Our starting design is an 83-residue minibinder that lays its second and third helices against a largely helical patch on its target, a stress-response A/B barrel domain-containing protein from Armatimonadota.

Here is the target: MFFHAVYFYPREDAQPGDAEALAEGCRTLASIPGLTFFSVGHAAGTPREVVDNSYAVALLTAFADTAGHDVYQDHPVHLAFIAANKHLWSRVQVYDSIVE

And here is the starting binder: SRRLRELKRRFEAAMGDEFDDEAFADVSLGLYEALKGEPRLLALLRKMVRHYTKMVYTGEDESIFFAAADDFYRALADYAERN

Backbone model:
Amino acid sequence: MFFHAVYFYPREDAQPGDAEALAEGCRTLASIPGLTFFSVGHAAGTPREVVDNSYAVALLTAFADTAGHDVYQDHPVHLAFIAANKHLWSRVQVYDSIVE
Amino acid sequence: SRRLRELKRRFEAAMGDEFDDEAFADVSLGLYEALKGEPRLLALLRKMVRHYTKMVYTGEDESIFFAAADDFYRALADYAERN
């Protein structure tokens, strides 16, 4: 299983509602075929120093294999998401992992 | 075809003096459908889209995206002329 975890960080000039708008944008990605897991969320706020609570939105997805992830990356819905929402984040951190 | 020539014009407009991301995405969705039977053109379209994503997510030099877009556009224009 291929796990694709994406964390979107807020802009310095972020406005109230921007995180929710970005989360709604992320939810449009649920229609892309080949997803075996899909979730959109926010930092849990747990207090340990090693926990990064500074991201605005977590987009957590999974696919059966690398090919499913490749289809997702090139999908026109994914392109539309980026074009419409890229103004809502300052940077993106991605972790791709193979899960047994 | 008339639809293909219209998509070509919309692509040109999105890539004009100021790049229009939303117009680019919208016309690209139409091009994915119009080019379903054209694997060579789809490969160039996908390469362009990958570089757009890298430009946005990683700050990859935009010249790489625009070069891939030019490669796709030249192939699209030749195909539209013949079809």

Every structure and every effect on binding you will meet comes from computation, not from experiment.

From helix 2, the binder's Phe24 and Ala25 rest on target Leu79, its Leu29 and Tyr32 meet target Pro76, and its Asp21 pairs with target Lys86. From helix 3, Tyr52, Thr53, Val56 and Tyr57 gather around target Ile82, while Arg46 and Arg50 reach target Asp74. We compare each variant with the reference, meaning the best design so far.

## Histidine at 52

We begin in helix 3 with p.Tyr52His, and predicted affinity is far lower. The binder's tyrosine lies against target Leu79 and Ile82. With histidine, the model cannot place the binder reliably, so we have no new contacts to inspect. A smaller, more polar ring plausibly covers those hydrophobic side chains poorly.

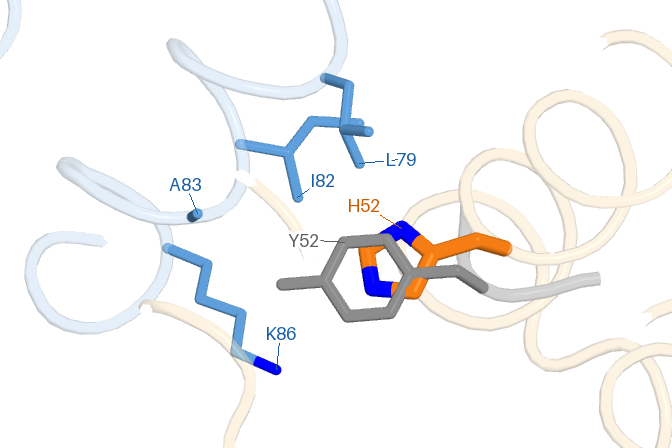
The binder swap p.Tyr52His, with the old side chain gray, the new one orange, and target Leu79, Ile82, Ala83 and Lys86 blue. The close-ups each come from a single predicted structure, whose polar contacts are dashed; a bond that most other predictions lack is treated as absent in the text.

## Leucine at 53

Next door, p.Thr53Leu makes the design much less likely to bind, by the model. Threonine sits against target Ile82, and the leucine variant yields no trustworthy bound arrangement. Leucine sounds like a natural partner for isoleucine, but it reaches farther than threonine and may not fit.

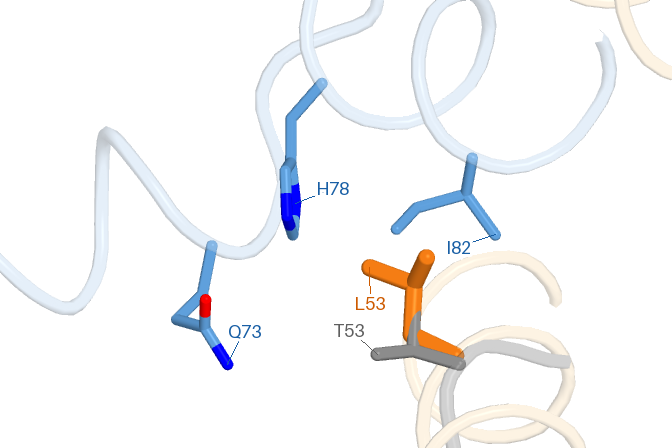
Here p.Thr53Leu appears beside target Gln73, His78 and Ile82.

## Glutamine at 21, histidine at 32

Two swaps in helix 2, p.Asp21Gln + p.Tyr32His, lower predicted affinity. Binder position 21 trades its salt bridge to target Lys86 for hydrogen bonds to that lysine and the Ala83 backbone. Binder His32 touches target His75 and Pro76 but lacks tyrosine's hydrogen bond to the Asp74 backbone. Either swap could be responsible.

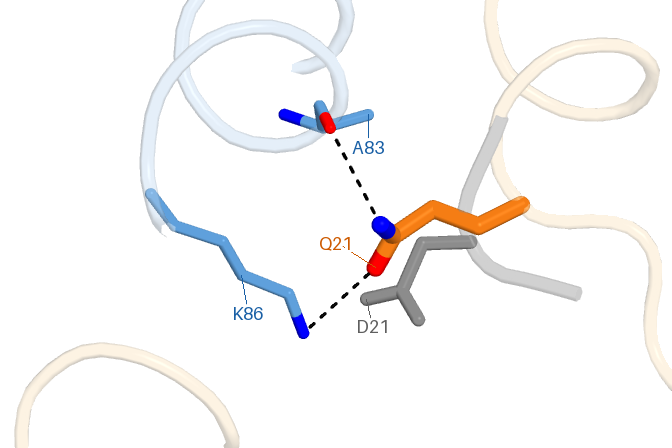
The swap p.Asp21Gln is shown with target Ala83 and Lys86.

## Tryptophan at 52

With p.Tyr52Trp, the model finds binding far less likely. Tryptophan keeps tyrosine's contacts with target Leu79 and Ile82 and adds Ala83. But notice the neighbours: binder Asp21 comes off target Ala83, and binder Phe24 comes off target Leu79. The larger ring may be disturbing the packing around it.

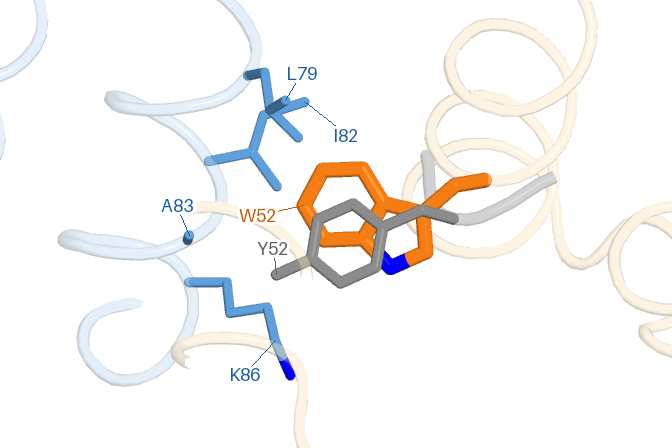
Target Leu79, Ile82, Ala83 and Lys86 are drawn around p.Tyr52Trp.

## Arginine at 32

Now p.Tyr32Arg, which leaves predicted affinity essentially unchanged. Like tyrosine, arginine lies on target Pro76 and hydrogen-bonds to the Asp74 backbone, so its long chain and flat tip seem a fair substitute. Elsewhere, binder Glu22 meets target Ala84 while binder Phe24 leaves target Leu79. The starting design remains our reference.

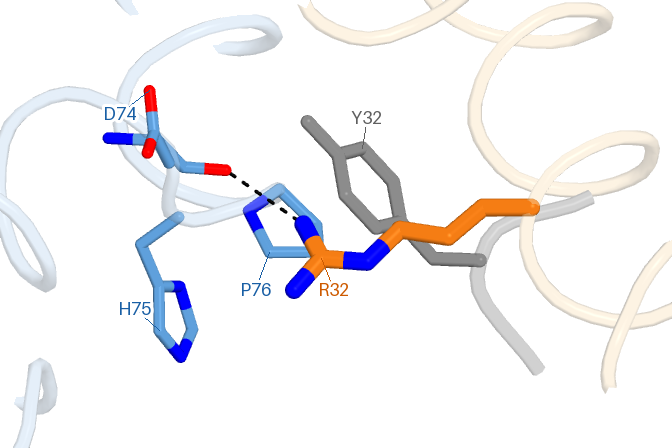
A view of p.Tyr32Arg with target Asp74, His75 and Pro76.

## Leucine at 32

At the same position, p.Tyr32Leu gives lower predicted affinity. Leucine still touches target Pro76, but its side chain cannot hydrogen-bond to the Asp74 backbone. Losing that bond, the flat ring, or both may outweigh a new contact between binder Leu29 and target Val77.

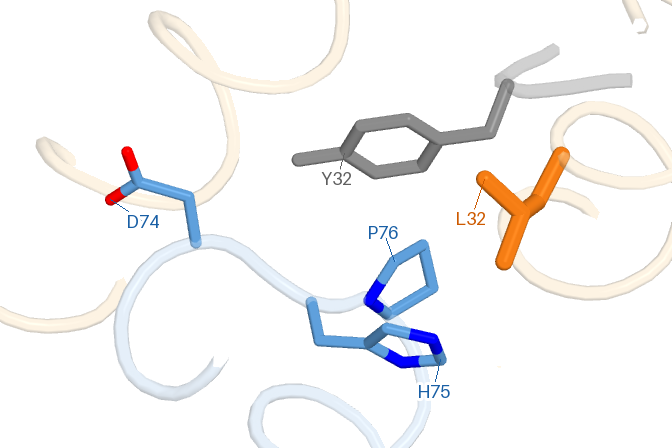
Target Asp74, His75 and Pro76 accompany p.Tyr32Leu.

## Aspartate at 56

Back in helix 3, the p.Val56Asp variant is less likely to bind, by the model. Old and new side chains both touch target Ile82 and Lys86, so the contacts alone don't explain it. No salt bridge to the lysine appears, and a charge pressed against isoleucine probably pays for shedding its water.

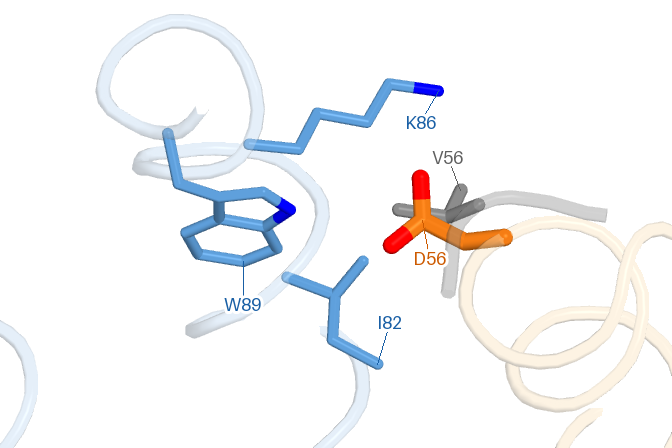
This is p.Val56Asp beside target Ile82, Lys86 and Trp89.

## Leucine at 22

In helix 2, p.Glu22Leu sends predicted affinity far higher. Glutamate only grazes target Ala83 and Ala84, whereas leucine settles onto both. Two alanine methyl groups offer nothing to a charge, but they likely make a good seat for a hydrophobic side chain.

Other contacts shift too. Binder Leu29, Tyr32 and Tyr52 pick up target Val77, His75 and Ala83, respectively, and Tyr32 gives up its hydrogen bond to the target's Asp74 backbone. This variant becomes the reference, so Leu22 carries forward.

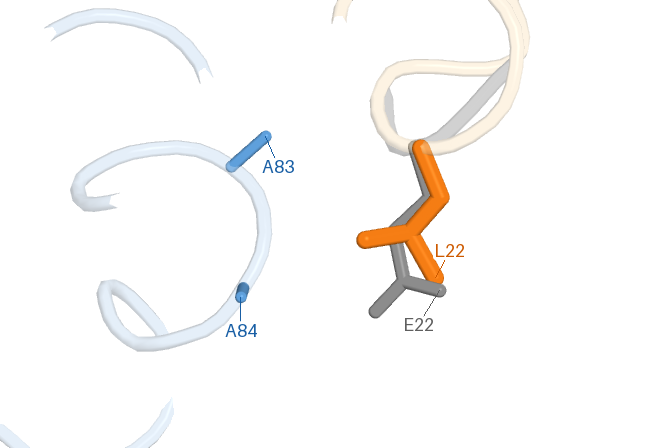
The swap p.Glu22Leu appears with target Ala83 and Ala84.

## Methionine at 53

What about p.Thr53Met? Predicted affinity is much lower. In the reference, threonine touches target His78 and Ile82, and methionine adds Gln73 and Leu79. So touching more does not mean fitting better. Taken with the leucine result, this suggests a space too tight for long side chains.

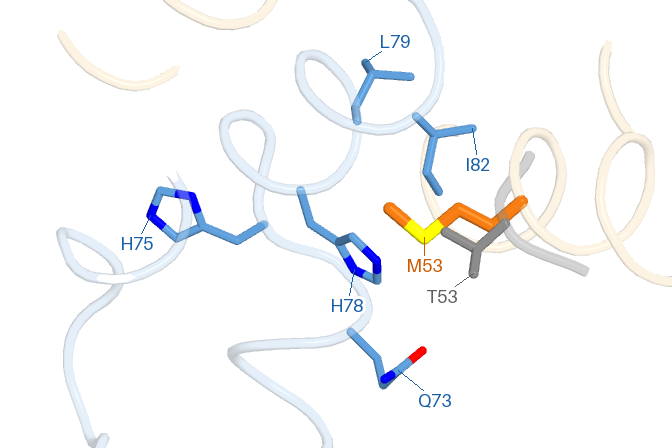
Around p.Thr53Met are target Gln73, His75, His78, Leu79 and Ile82.

## Glycine at 25, glutamate at 56

The pair p.Ala25Gly + p.Val56Glu makes binding less likely, by the model. Without its methyl group, binder position 25 all but loses target Leu79 and Ala80, and glycine may also loosen helix 2. Binder Glu56 keeps valine's contacts and adds a salt bridge to target Lys86, while binder Thr53 and Tyr57 make new interactions with target His78. Those gains apparently fall short, though we cannot divide the cost between the swaps.

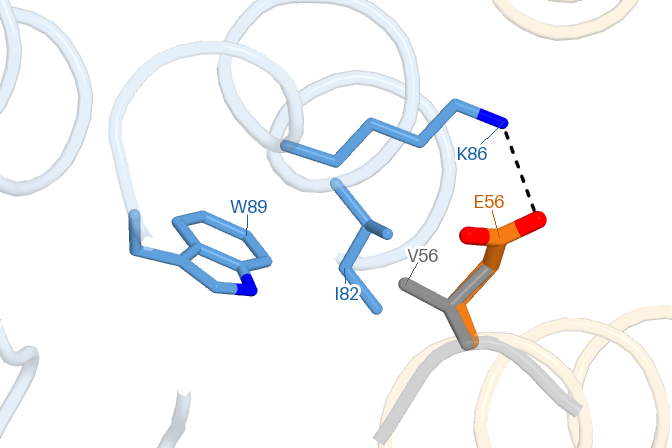
From this pair, p.Val56Glu is shown with target Ile82, Lys86 and Trp89.

## Isoleucine at 32

Returning to helix 2 with p.Tyr32Ile, we get sharply lower predicted affinity. Tyrosine spans target His75 and Pro76, but isoleucine reaches only the proline. Remember that this reference already lacks the tyrosine's hydrogen bond to target Asp74, so reach and a flat face seem to matter in their own right.

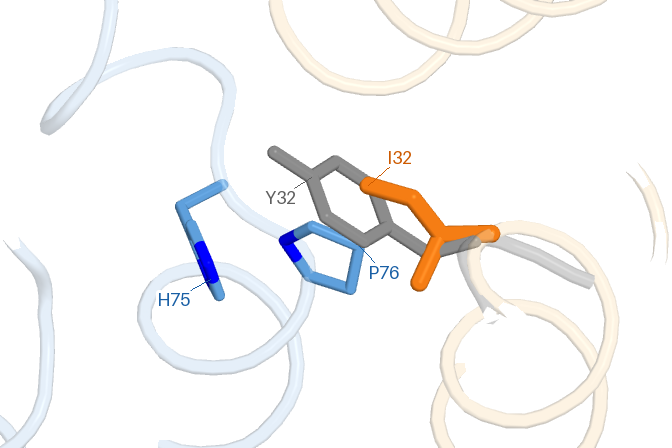
A close view of p.Tyr32Ile with target His75 and Pro76.

## Leucine at 52

The model rates p.Tyr52Leu far less likely to bind. Tyrosine covers target Leu79, Ile82 and Ala83, and leucine retains only Leu79. Binder Thr53 and Val56 also slip off target Ile82, and Thr53 off His78, although binder Ser28 and Arg50 gain packing on target Pro76 and Asp74. Together with histidine and tryptophan, this suggests that tyrosine has the size and shape to keep its neighbours seated.

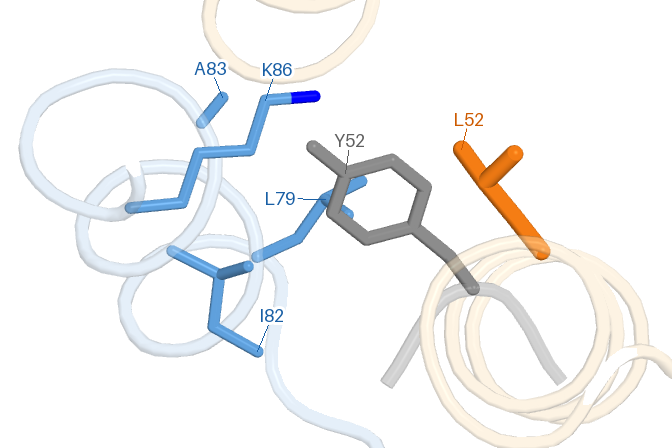
Here p.Tyr52Leu is drawn with target Leu79, Ile82, Ala83 and Lys86.

## Alanine at 21, glutamate at 56

For p.Asp21Ala + p.Val56Glu, predicted affinity is lower. Binder Asp21 rests on target Ala83 and pairs with Lys86, while alanine hardly reaches either. The salt bridge passes to binder Glu56, which also lies against target Ile82. The lost helix 2 contact, the charge beside isoleucine, or both could account for the drop.

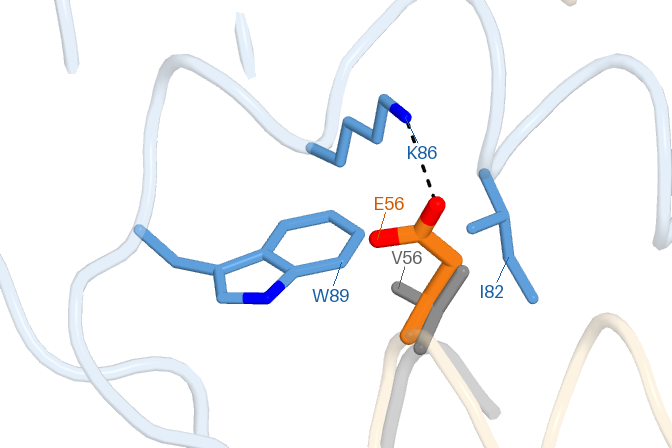
Target Ile82, Lys86 and Trp89 are shown near p.Val56Glu.

## Serine at 77

Over in the binder's helix 4, p.Ala77Ser leaves the design about as likely to bind, by the model. Neither side chain makes lasting contact with the target, which presumably explains the indifference. The reference keeps its alanine.

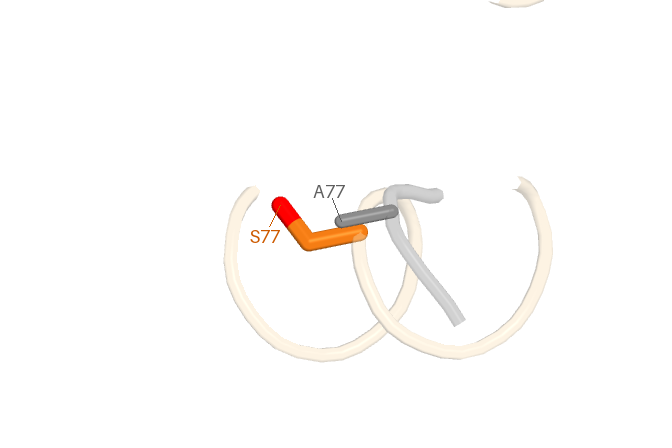
The swap p.Ala77Ser, with no target residue near enough to draw.

## Tryptophan at 32, valine at 53

Combining p.Tyr32Trp + p.Thr53Val gives higher predicted affinity. Both positions keep their target partners: His75 and Pro76 for the ring, His78 and Ile82 for valine. Binder Arg50 gains packing on target Asp74, and binder Tyr52 lets go of target Ala83. Tryptophan offers a broader face, while valine keeps threonine's shape with a methyl in place of the hydroxyl. Either could help, and neither is tested alone. Both enter the reference.

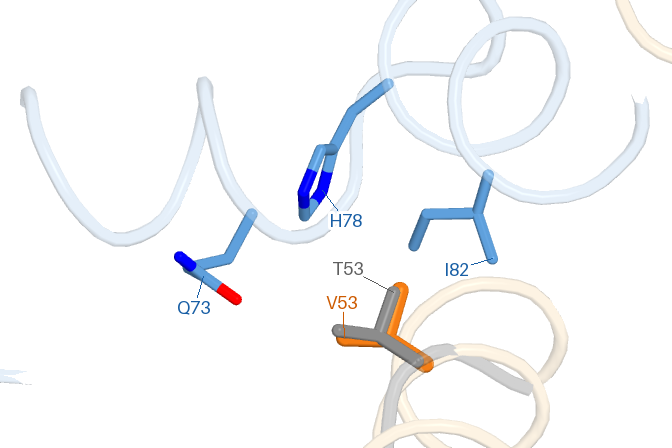
From this pair, p.Thr53Val appears with target Gln73, His78 and Ile82.

## Asparagine at 49

In helix 3, p.Val49Asn makes the design more likely to bind, by the model. Asparagine preserves valine's contacts with target Asp74 and Leu79 and adds a hydrogen bond to the Asp74 backbone, which probably repays placing a polar group here. Binder Trp32 extends to target Val71 and Asp74, and binder Ser28 meets target Pro76, though binder Leu29 leaves target Val77. Asn49 joins the reference.

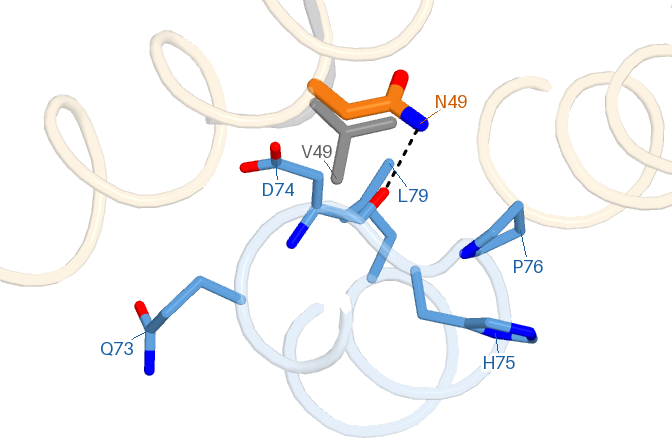
The swap p.Val49Asn sits among target Gln73, Asp74, His75, Pro76 and Leu79.

## The design as a whole

The best design overall carries p.Glu22Leu + p.Tyr32Trp + p.Val49Asn + p.Thr53Val. Its predicted affinity is far higher than the starting design's, and its interface is modelled with confidence.

Here is its sequence: SRRLRELKRRFEAAMGDEFDDLAFADVSLGLWEALKGEPRLLALLRKMNRHYVKMVYTGEDESIFFAAADDFYRALADYAERN

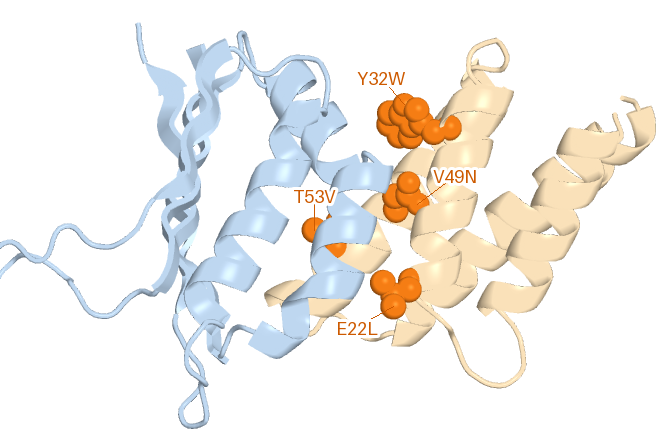
The whole final complex, with the target pale blue, the binder pale orange, and side chains that differ from the start as orange spheres.

So what does this target want? The predictions favor a closely fitted hydrophobic centre over target Leu79 and Ile82, supplied by binder Phe24, Ala25, Tyr52, Val53, Val56 and Tyr57. At binder position 52, they prefer tyrosine to histidine, leucine or tryptophan. At 53, they favor a compact, beta-branched side chain over leucine or methionine. At 56, they favor valine over an acid, though glutamate is seen only alongside other swaps.

Around that centre, the predictions favor leucine at binder position 22 against target Ala83 and Ala84, and a large side chain with a flat face at 32 over target His75 and Pro76, where leucine and isoleucine are best avoided. They also favor polar groups with well-placed partners: binder Asn49 bonding to the target's Asp74 backbone, binder Asp21 pairing with target Lys86, and binder Arg46 and Arg50, never varied here, meeting the target's acidic patch at Asp70 and Asp74.